Fitting an antibody Fv to a YgiT-type zinc finger domain

The chemical problem at this site was how to cover exposed hydrophobic side chains while accommodating the acidic groups and open backbone around them, since a polar group stripped of water needs a new partner. The target was a YgiT-type zinc finger domain protein from Eubacteriales. All structures and binding effects here came from computation, not experiment.

Target sequence: MIKKCFLCSGKTVKKLVTAENWWGDELTLIENVPAWVCDNCGEQYFEPEVCEELDRLRRTPPAAKRTIQIPVYNFPKTEYL

Starting Fv: VH: EVQLVQSGAEVKKPGESLKISCKGSGYDDTPIIIGWVRQMPGKGLEWMGMIDVDSSATRYSPSFQGQVTISADKSITTAYLQWSSLKASDTAMYYCARTPSWQSAAAMAPWGQGTLVTVSS VL: DIVMTQTPLSSPVTLGQPASISCRSSQSVLSFRGNIHLSWLQQRPGQPPRLLIYKASYRVSGVPDRFSGSGAGTDFTLKISRVEAEDVGVYYCMQGLKGQTTFGGGTKVEIK

Modelled complex:
Amino acid sequence: MIKKCFLCSGKTVKKLVTAENWWGDELTLIENVPAWVCDNCGEQYFEPEVCEELDRLRRTPPAAKRTIQIPVYNFPKTEYL
Amino acid sequence: EVQLVQSGAEVKKPGESLKISCKGSGYDDTPIIIGWVRQMPGKGLEWMGMIDVDSSATRYSPSFQGQVTISADKSITTAYLQWSSLKASDTAMYYCARTPSWQSAAAMAPWGQGTLVTVSS
Amino acid sequence: DIVMTQTPLSSPVTLGQPASISCRSSQSVLSFRGNIHLSWLQQRPGQPPRLLIYKASYRVSGVPDRFSGSGAGTDFTLKISRVEAEDVGVYYCMQGLKGQTTFGGGTKVEIK
């Protein structure tokens, strides 16, 4: 239904994307979300029914499918900056 | 072309209620997500929150949570901003603007013309 | 909240000369998936704001190419290559990461 990017007028293509649901500093990822994505600027557009479901998942999250751990490292030689 | 038309200027007294509107037109295949922004006289912009007009899903700035009510009527493509009891400090210009994505509120276009709300004794 | 700090507060510019506006965020505005949630608005005197730049560097359709945006991480810049009389107004940076918007304090561009 969304055929053109309303910011840059580029073409949109329907894809499955990973949406980012934030609650303060906590991040939840929702995979396989249908979206219209601009092939020029990458803006993502969600149809109203998708927005409603994303909001429901934010408010009443089900049990997580999985969790991911992301290691954090110090850069070893900051003086090279 | 997408347009947002806001209700007219309001002059109110402290303690009165108020509901102002933002009506959209020209929507074909685009999402209808409306954000509200306050600009106090001579000051910068403050994001108040947003609503998906079709689903009525809402998100509020922490600074405005509990201070205002954001609502919508999808049958007329209209978003509302409402106070139950106005204060003099609510005197400001209020803008609505379209947000292209529920996940990111950074690209607001187009903007309504603004509704000036004046609250004085 | 992510605090957005703009400099300078006022930028008087001779017609035809460049202007440069800086915006610094208190945290990165890069999403987990790598999108930059940083935009620039123009507010001419007596008018509503107008979106110029989104995703740090993309111009909205119809915005003149004398406007350019750049930056990464926490430091962003809006440049006007040759200021015209119609460019007078207040410019705001804004971020939308985590589904909440915050604005910079604004930079007034005026002709001297």

Numbering ran sequentially along each chain, without an antibody scheme. Each round was compared with the reference, meaning the best design up to that point.

Round 1 made heavy-chain P31A in CDR-H1 and scored above the starting design. Proline had rested against target Ile2, whereas alanine touched target Cys51 and formed a backbone-to-backbone hydrogen bond with target Phe46. Proline has no amide hydrogen and restricts the backbone, so removing it probably let the loop make that bond. This design became the reference.

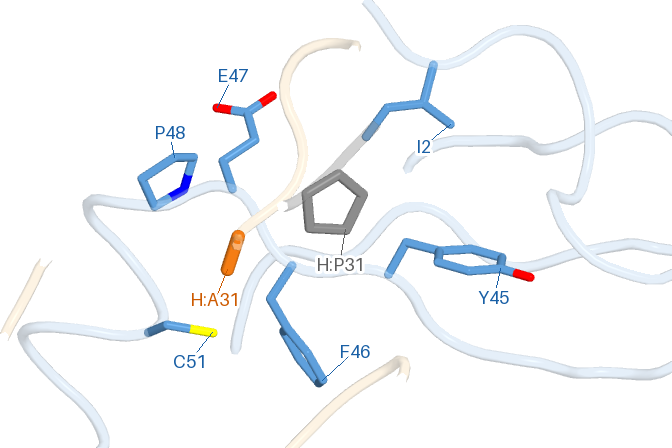
Heavy-chain P31A, with the old side chain gray, the new one orange and target residues, including Ile2, Phe46 and Cys51, blue. In every panel, a dashed line is a polar contact in that particular model; only those that persist from model to model count as bonds in the text.

In round 2, heavy-chain A31I + A109V scored below the reference. Isoleucine reached target Ile2, Phe6, Tyr45, Phe46 and Glu47, but the backbone bond to Phe46 disappeared. Position 109 in CDR-H3 only grazed target Phe6 and Leu7 with either side chain. The likelier cause was bulk at 31 displacing the backbone, though the pair was not separated.

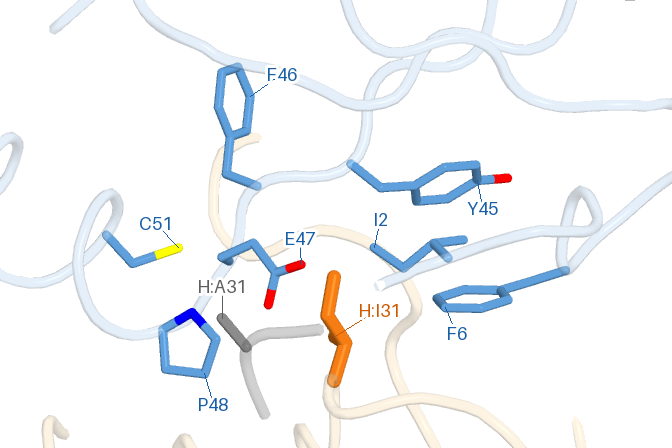
Heavy-chain A31I among target Ile2, Phe6, Tyr45 and Phe46.

Heavy-chain R59N + W102R came out level with the reference in round 3 and was not kept. Asn59 in CDR-H2 lost arginine's hydrogen bond to the target Trp22 backbone but removed a positive charge near target Arg58. In CDR-H3, Arg102 exchanged a hydrogen bond to target Asp55 for a salt bridge and met target Phe46 and Leu54, while bringing its own charge near Arg58. Gains and costs may have cancelled.

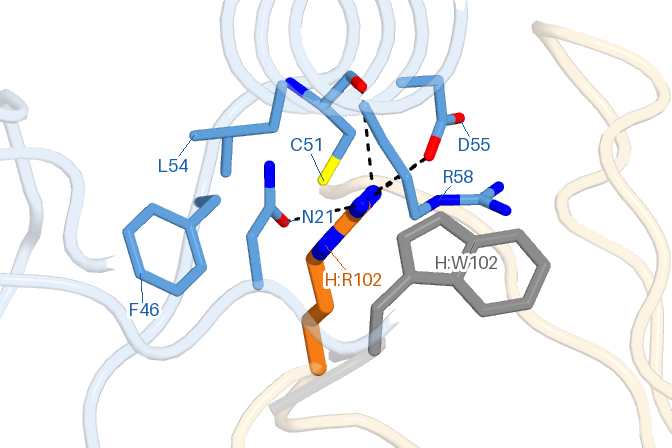
Heavy-chain W102R with target Phe46, Leu54, Asp55 and Arg58.

Round 4 combined heavy-chain T30V + light-chain R33L, which scored above the reference. Valine, shaped like threonine but without the hydroxyl, stayed against target Ile2 and Tyr45 and added Phe6. In CDR-L1, leucine preserved the contacts with target Thr18 and Glu20, including the backbone hydrogen bond, and also reached target Leu29. Both replacements put nonpolar surface against nonpolar neighbours, so either could have helped. Both were carried forward.

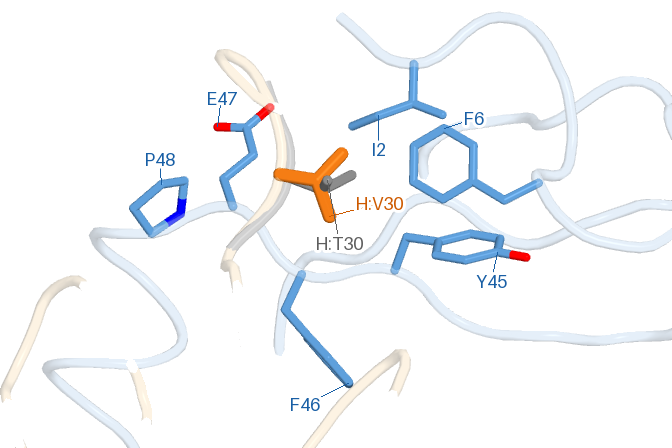
Heavy-chain T30V beside target Ile2, Phe6 and Tyr45.

With heavy-chain Q103Y + light-chain L33R, round 5 fell below the reference. Tyr103 in CDR-H3 gave up glutamine's hydrogen bond to the target Glu20 backbone, instead bonding to target Asn21 and lying against Glu20 and Leu54. The restored light-chain Arg33 lost target Leu29, and heavy-chain Val30 slipped off target Tyr45. Either the missing bond or the lost nonpolar contact could have been responsible.

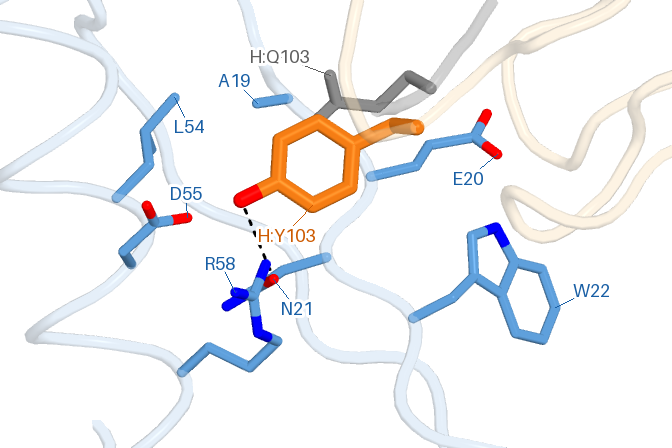
Heavy-chain Q103Y near target Glu20, Asn21 and Leu54.

Round 6, heavy-chain D54W + R59E, scored about the same as the reference, which stayed in place. In CDR-H2, Trp54 kept aspartate's contact with target Pro48 and added packing and a hydrogen bond with target Glu52. Glu59 found no lasting partner, shedding both the bond to target Trp22 and the repulsion from target Arg58. The larger ring brought no net benefit in this pairing.

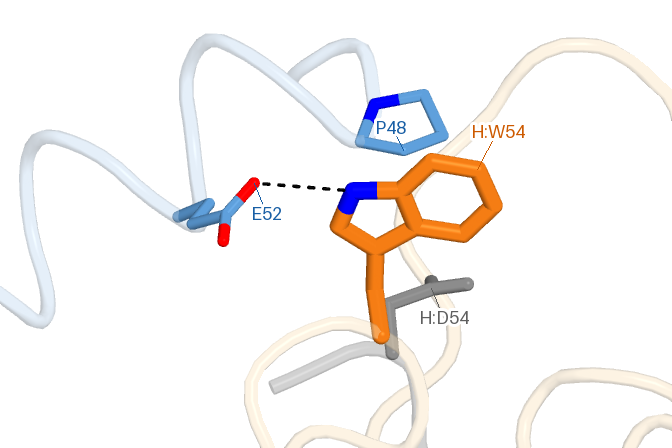
Heavy-chain D54W with target Pro48 and Glu52.

Heavy-chain Q103N alone scored on a par with the reference in round 7 and was set aside. The shorter amide still bonded to the target Glu20 backbone and also engaged target Trp22, while heavy-chain Ser101 lost touch with target Phe46. Either amide length apparently served this stretch of backbone.

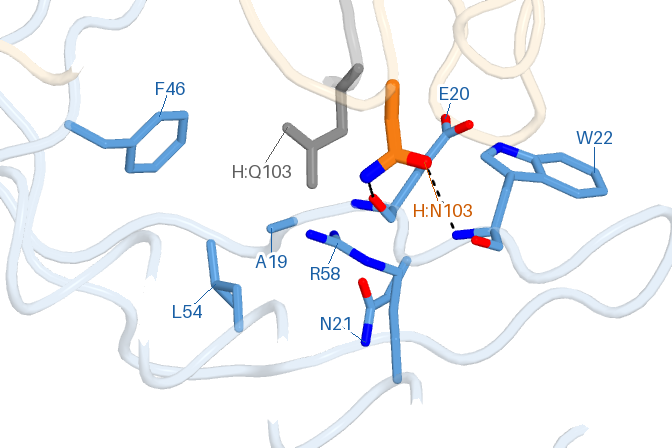
Heavy-chain Q103N beside target Glu20 and Trp22.

Round 8 paired heavy-chain D54L + light-chain V60W and scored far below the reference. Leu54 sat on target Pro48 as aspartate had. In CDR-L2, where valine had only brushed target Leu7, tryptophan pressed against Phe6 and Leu7. Heavy-chain Pro100 and Trp102 gained contacts, but heavy-chain Val30, Ala31 and Arg59 lost theirs with target Phe6, Cys51 and Trp22, respectively. The new indole may have shifted the Fv, although a cost from leucine could not be excluded.

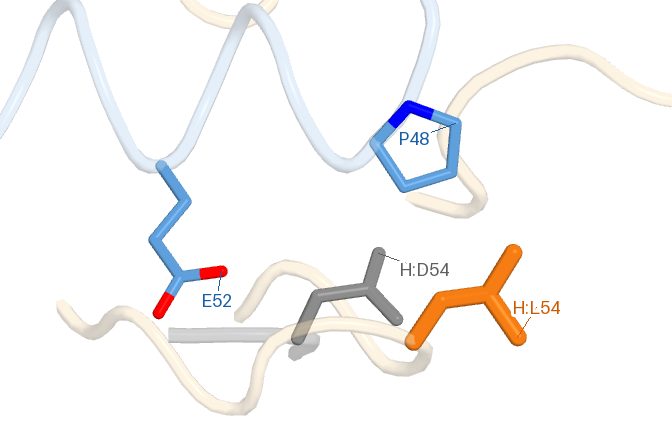
Heavy-chain D54L with target Pro48 and Glu52.

In round 9, heavy-chain D29S left the score essentially unchanged and was not retained. Aspartate and serine both skimmed target Met1, Glu47 and Pro48, suggesting that this edge of CDR-H1 contributed little.

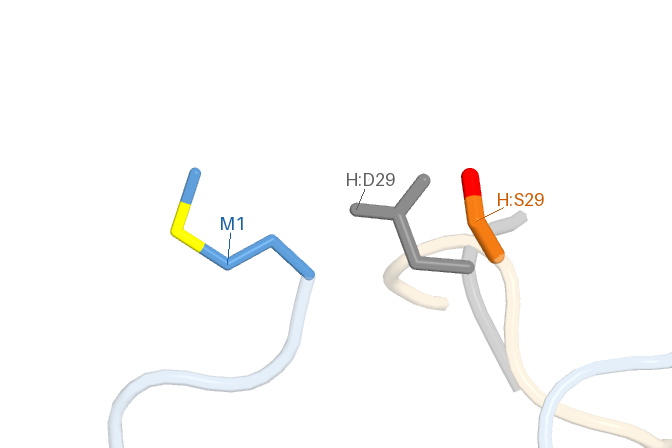
Heavy-chain D29S near target Met1.

Heavy-chain V30I + D52S, in round 10, scored above the reference. With its extra carbon, isoleucine held target Ile2, Phe6 and Tyr45 and extended to Phe46. Position 52 in CDR-H2 made little contact before or after, but serine removed a negative charge near target Asp55. Heavy-chain Ser55 also settled against that aspartate, and heavy-chain framework Lys74 formed a salt bridge with target Glu52. Fuller packing, less repulsion or both could explain the gain, and the pair entered the reference.

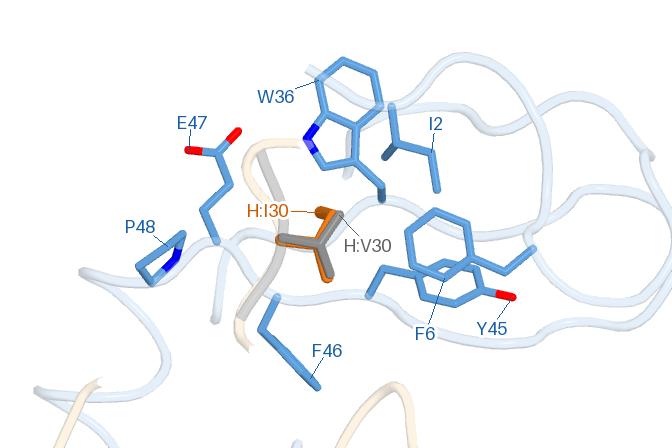
Heavy-chain V30I among target Ile2, Phe6, Tyr45 and Phe46.

Round 11 tried heavy-chain S52T + T58I, which roughly matched the reference without replacing it. Unlike serine, Thr52 hydrogen-bonded to target Asp55, but heavy-chain Trp102 lost its bond to the same residue, so the carboxylate may simply have changed partners. Heavy-chain position 58 had no persistent target contact in either form.

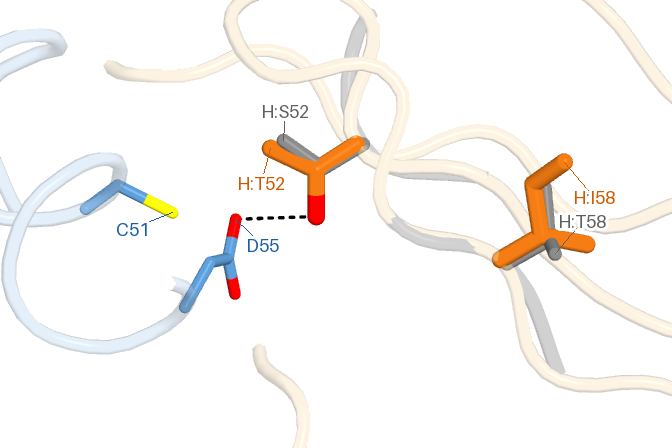
Heavy-chain S52T + T58I with target Cys51 and Asp55.

For light-chain L33K + R59M in round 12, the score was about even and the reference stood. Lys33 kept the backbone bond with target Glu20 and traded leucine's packing on target Thr18 for a hydrogen bond to its backbone, perhaps a fair exchange. Position 59 in CDR-L2 stayed at the fringe of target Leu7 and Cys8.

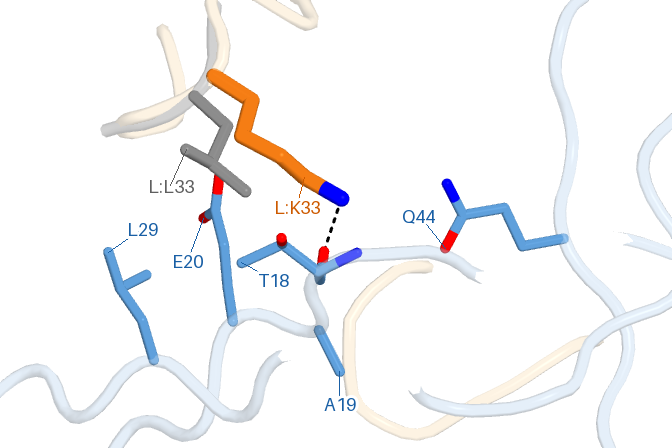
Light-chain L33K beside target Thr18, Glu20 and Leu29.

Round 13 introduced heavy-chain A107Y + light-chain F32N and landed far below the reference. Phe32 in CDR-L1 had covered target Leu27, Leu29 and Ile70. Asparagine kept the backbone bond with target Glu20 but reached only Leu27 of that cluster. In CDR-H3, where alanine had hardly met the target, Tyr107 leaned on target Leu7 and bonded to Glu43, while heavy-chain Ser104 lost its own bond to that glutamate. Uncovering the hydrophobic cluster was the most plausible cost, but neither replacement was tested alone.

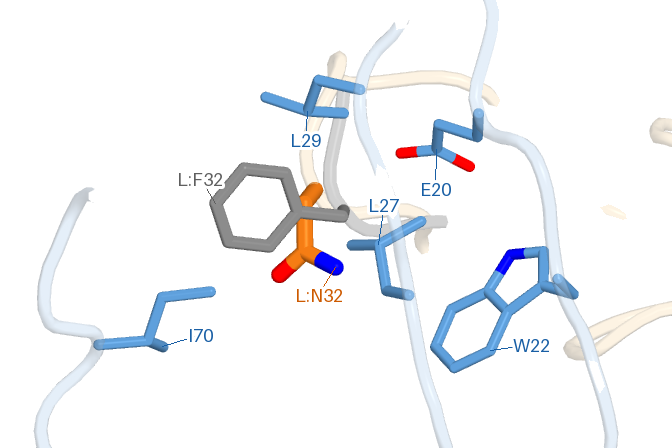
Light-chain F32N facing target Leu27, Leu29 and Ile70.

Heavy-chain S101Y + light-chain S61G scored level with the reference in round 14, and neither was kept. Tyr101 in CDR-H3 reached beyond serine's contact with target Phe46 to Cys51, Leu54 and Asp55, hydrogen-bonding to the last. Gly61 in CDR-L2 retained the backbone bond with target Leu7 but lost Cys8 and Ser9, and heavy-chain Ile30 came away from target Phe46. Those losses may have offset the tyrosine's gains.

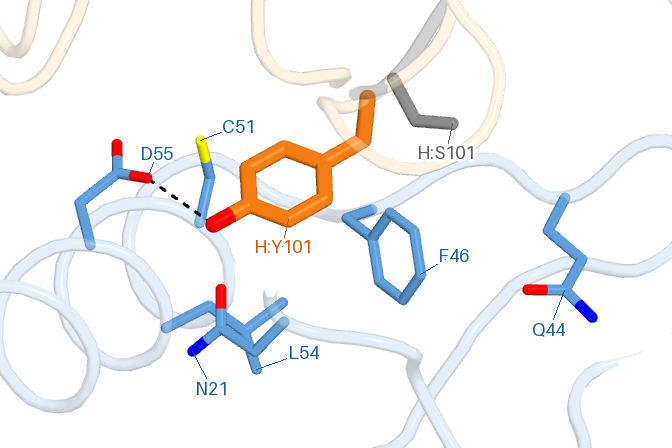
Heavy-chain S101Y with target Phe46, Cys51, Leu54 and Asp55.

In round 15, heavy-chain A31P + light-chain L33Q dropped the score below the reference. Proline touched target Phe46, Glu47, Pro48 and Cys51, but the backbone bond to Phe46 was gone, and heavy-chain Ile30 and Ser101 also lost that residue. Light-chain Gln33 kept leucine's contacts and added hydrogen bonds to target Thr18 and Glu20. Together with round 1, this pointed to proline as the likely cause.

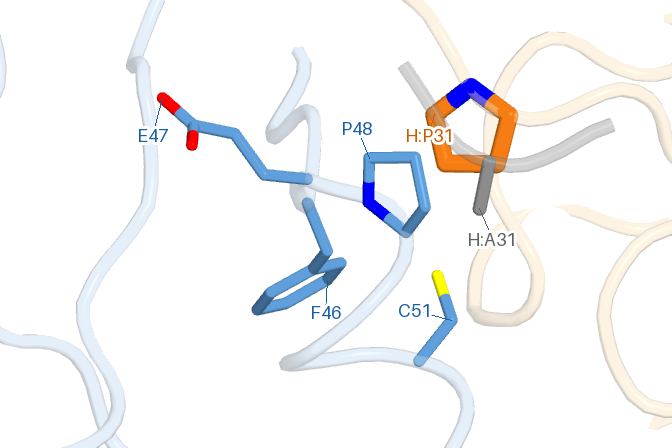
Heavy-chain A31P beside target Phe46, Glu47, Pro48 and Cys51.

Round 16, heavy-chain S101D + light-chain L33I, scored below the reference. Asp101 still touched target Phe46 but placed a carboxylate near target Glu43, which lost its hydrogen bond with heavy-chain Ser104. Light-chain Ile33 held target Glu20 and let go of Thr18. Charge repulsion was a reasonable explanation, with a poorer fit of the beta-branched isoleucine possibly adding to it.

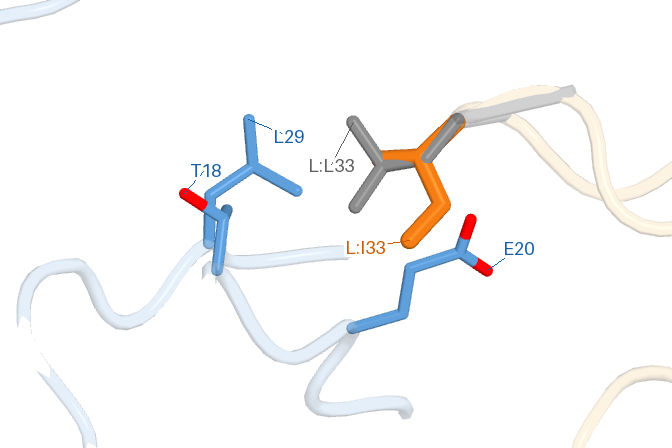
Light-chain L33I near target Thr18, Glu20 and Leu29.

Heavy-chain D29K scored much like the reference in round 17 and was not adopted. In this background aspartate had hydrogen-bonded to the target Met1 backbone, while lysine only brushed target Met1, Glu47 and Pro48. That even a charge reversal made so little difference suggested, as serine had, a permissive position.

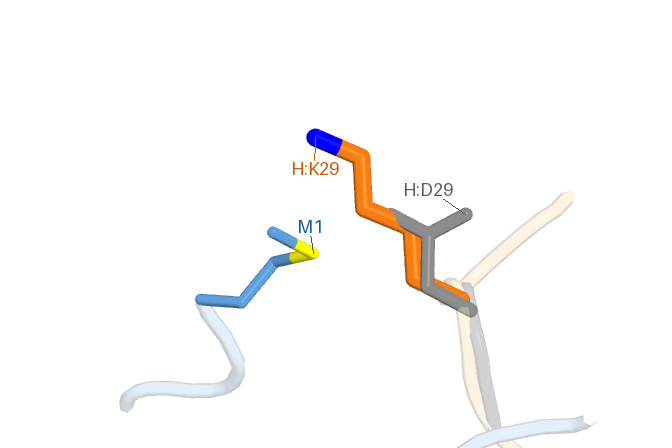
Heavy-chain D29K near target Met1.

The best design overall was the one from round 10, carrying heavy-chain T30I + P31A + D52S and light-chain R33L relative to the start. It scored far above the starting Fv, and its interface was predicted with moderate confidence.

Final Fv: VH: EVQLVQSGAEVKKPGESLKISCKGSGYDDIAIIIGWVRQMPGKGLEWMGMISVDSSATRYSPSFQGQVTISADKSITTAYLQWSSLKASDTAMYYCARTPSWQSAAAMAPWGQGTLVTVSS VL: DIVMTQTPLSSPVTLGQPASISCRSSQSVLSFLGNIHLSWLQQRPGQPPRLLIYKASYRVSGVPDRFSGSGAGTDFTLKISRVEAEDVGVYYCMQGLKGQTTFGGGTKVEIK

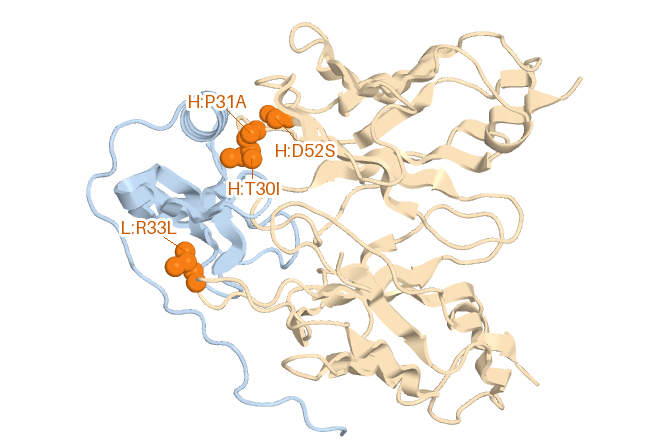
The whole final complex, with the target pale blue, the binder pale orange and side chains that differ from the start as orange spheres.

The predictions favored a small residue at heavy-chain 31 that could pair its backbone with target Phe46, and alanine there was the only gain shown by a lone replacement. With evidence from pairs only, they also favored a branched nonpolar side chain at heavy-chain 30 against target Ile2, Phe6, Tyr45 and Phe46, a small neutral one at heavy-chain 52, and phenylalanine at light-chain 32 over target Leu27, Leu29 and Ile70. Leucine or lysine suited light-chain 33, and either amide at heavy-chain 103 kept the bond to the target Glu20 backbone. The features to avoid, as far as paired replacements could show, were proline or bulk at heavy-chain 31, a small polar residue at light-chain 32, a large ring at light-chain 60, and acidic side chains close to target Glu43 or Asp55.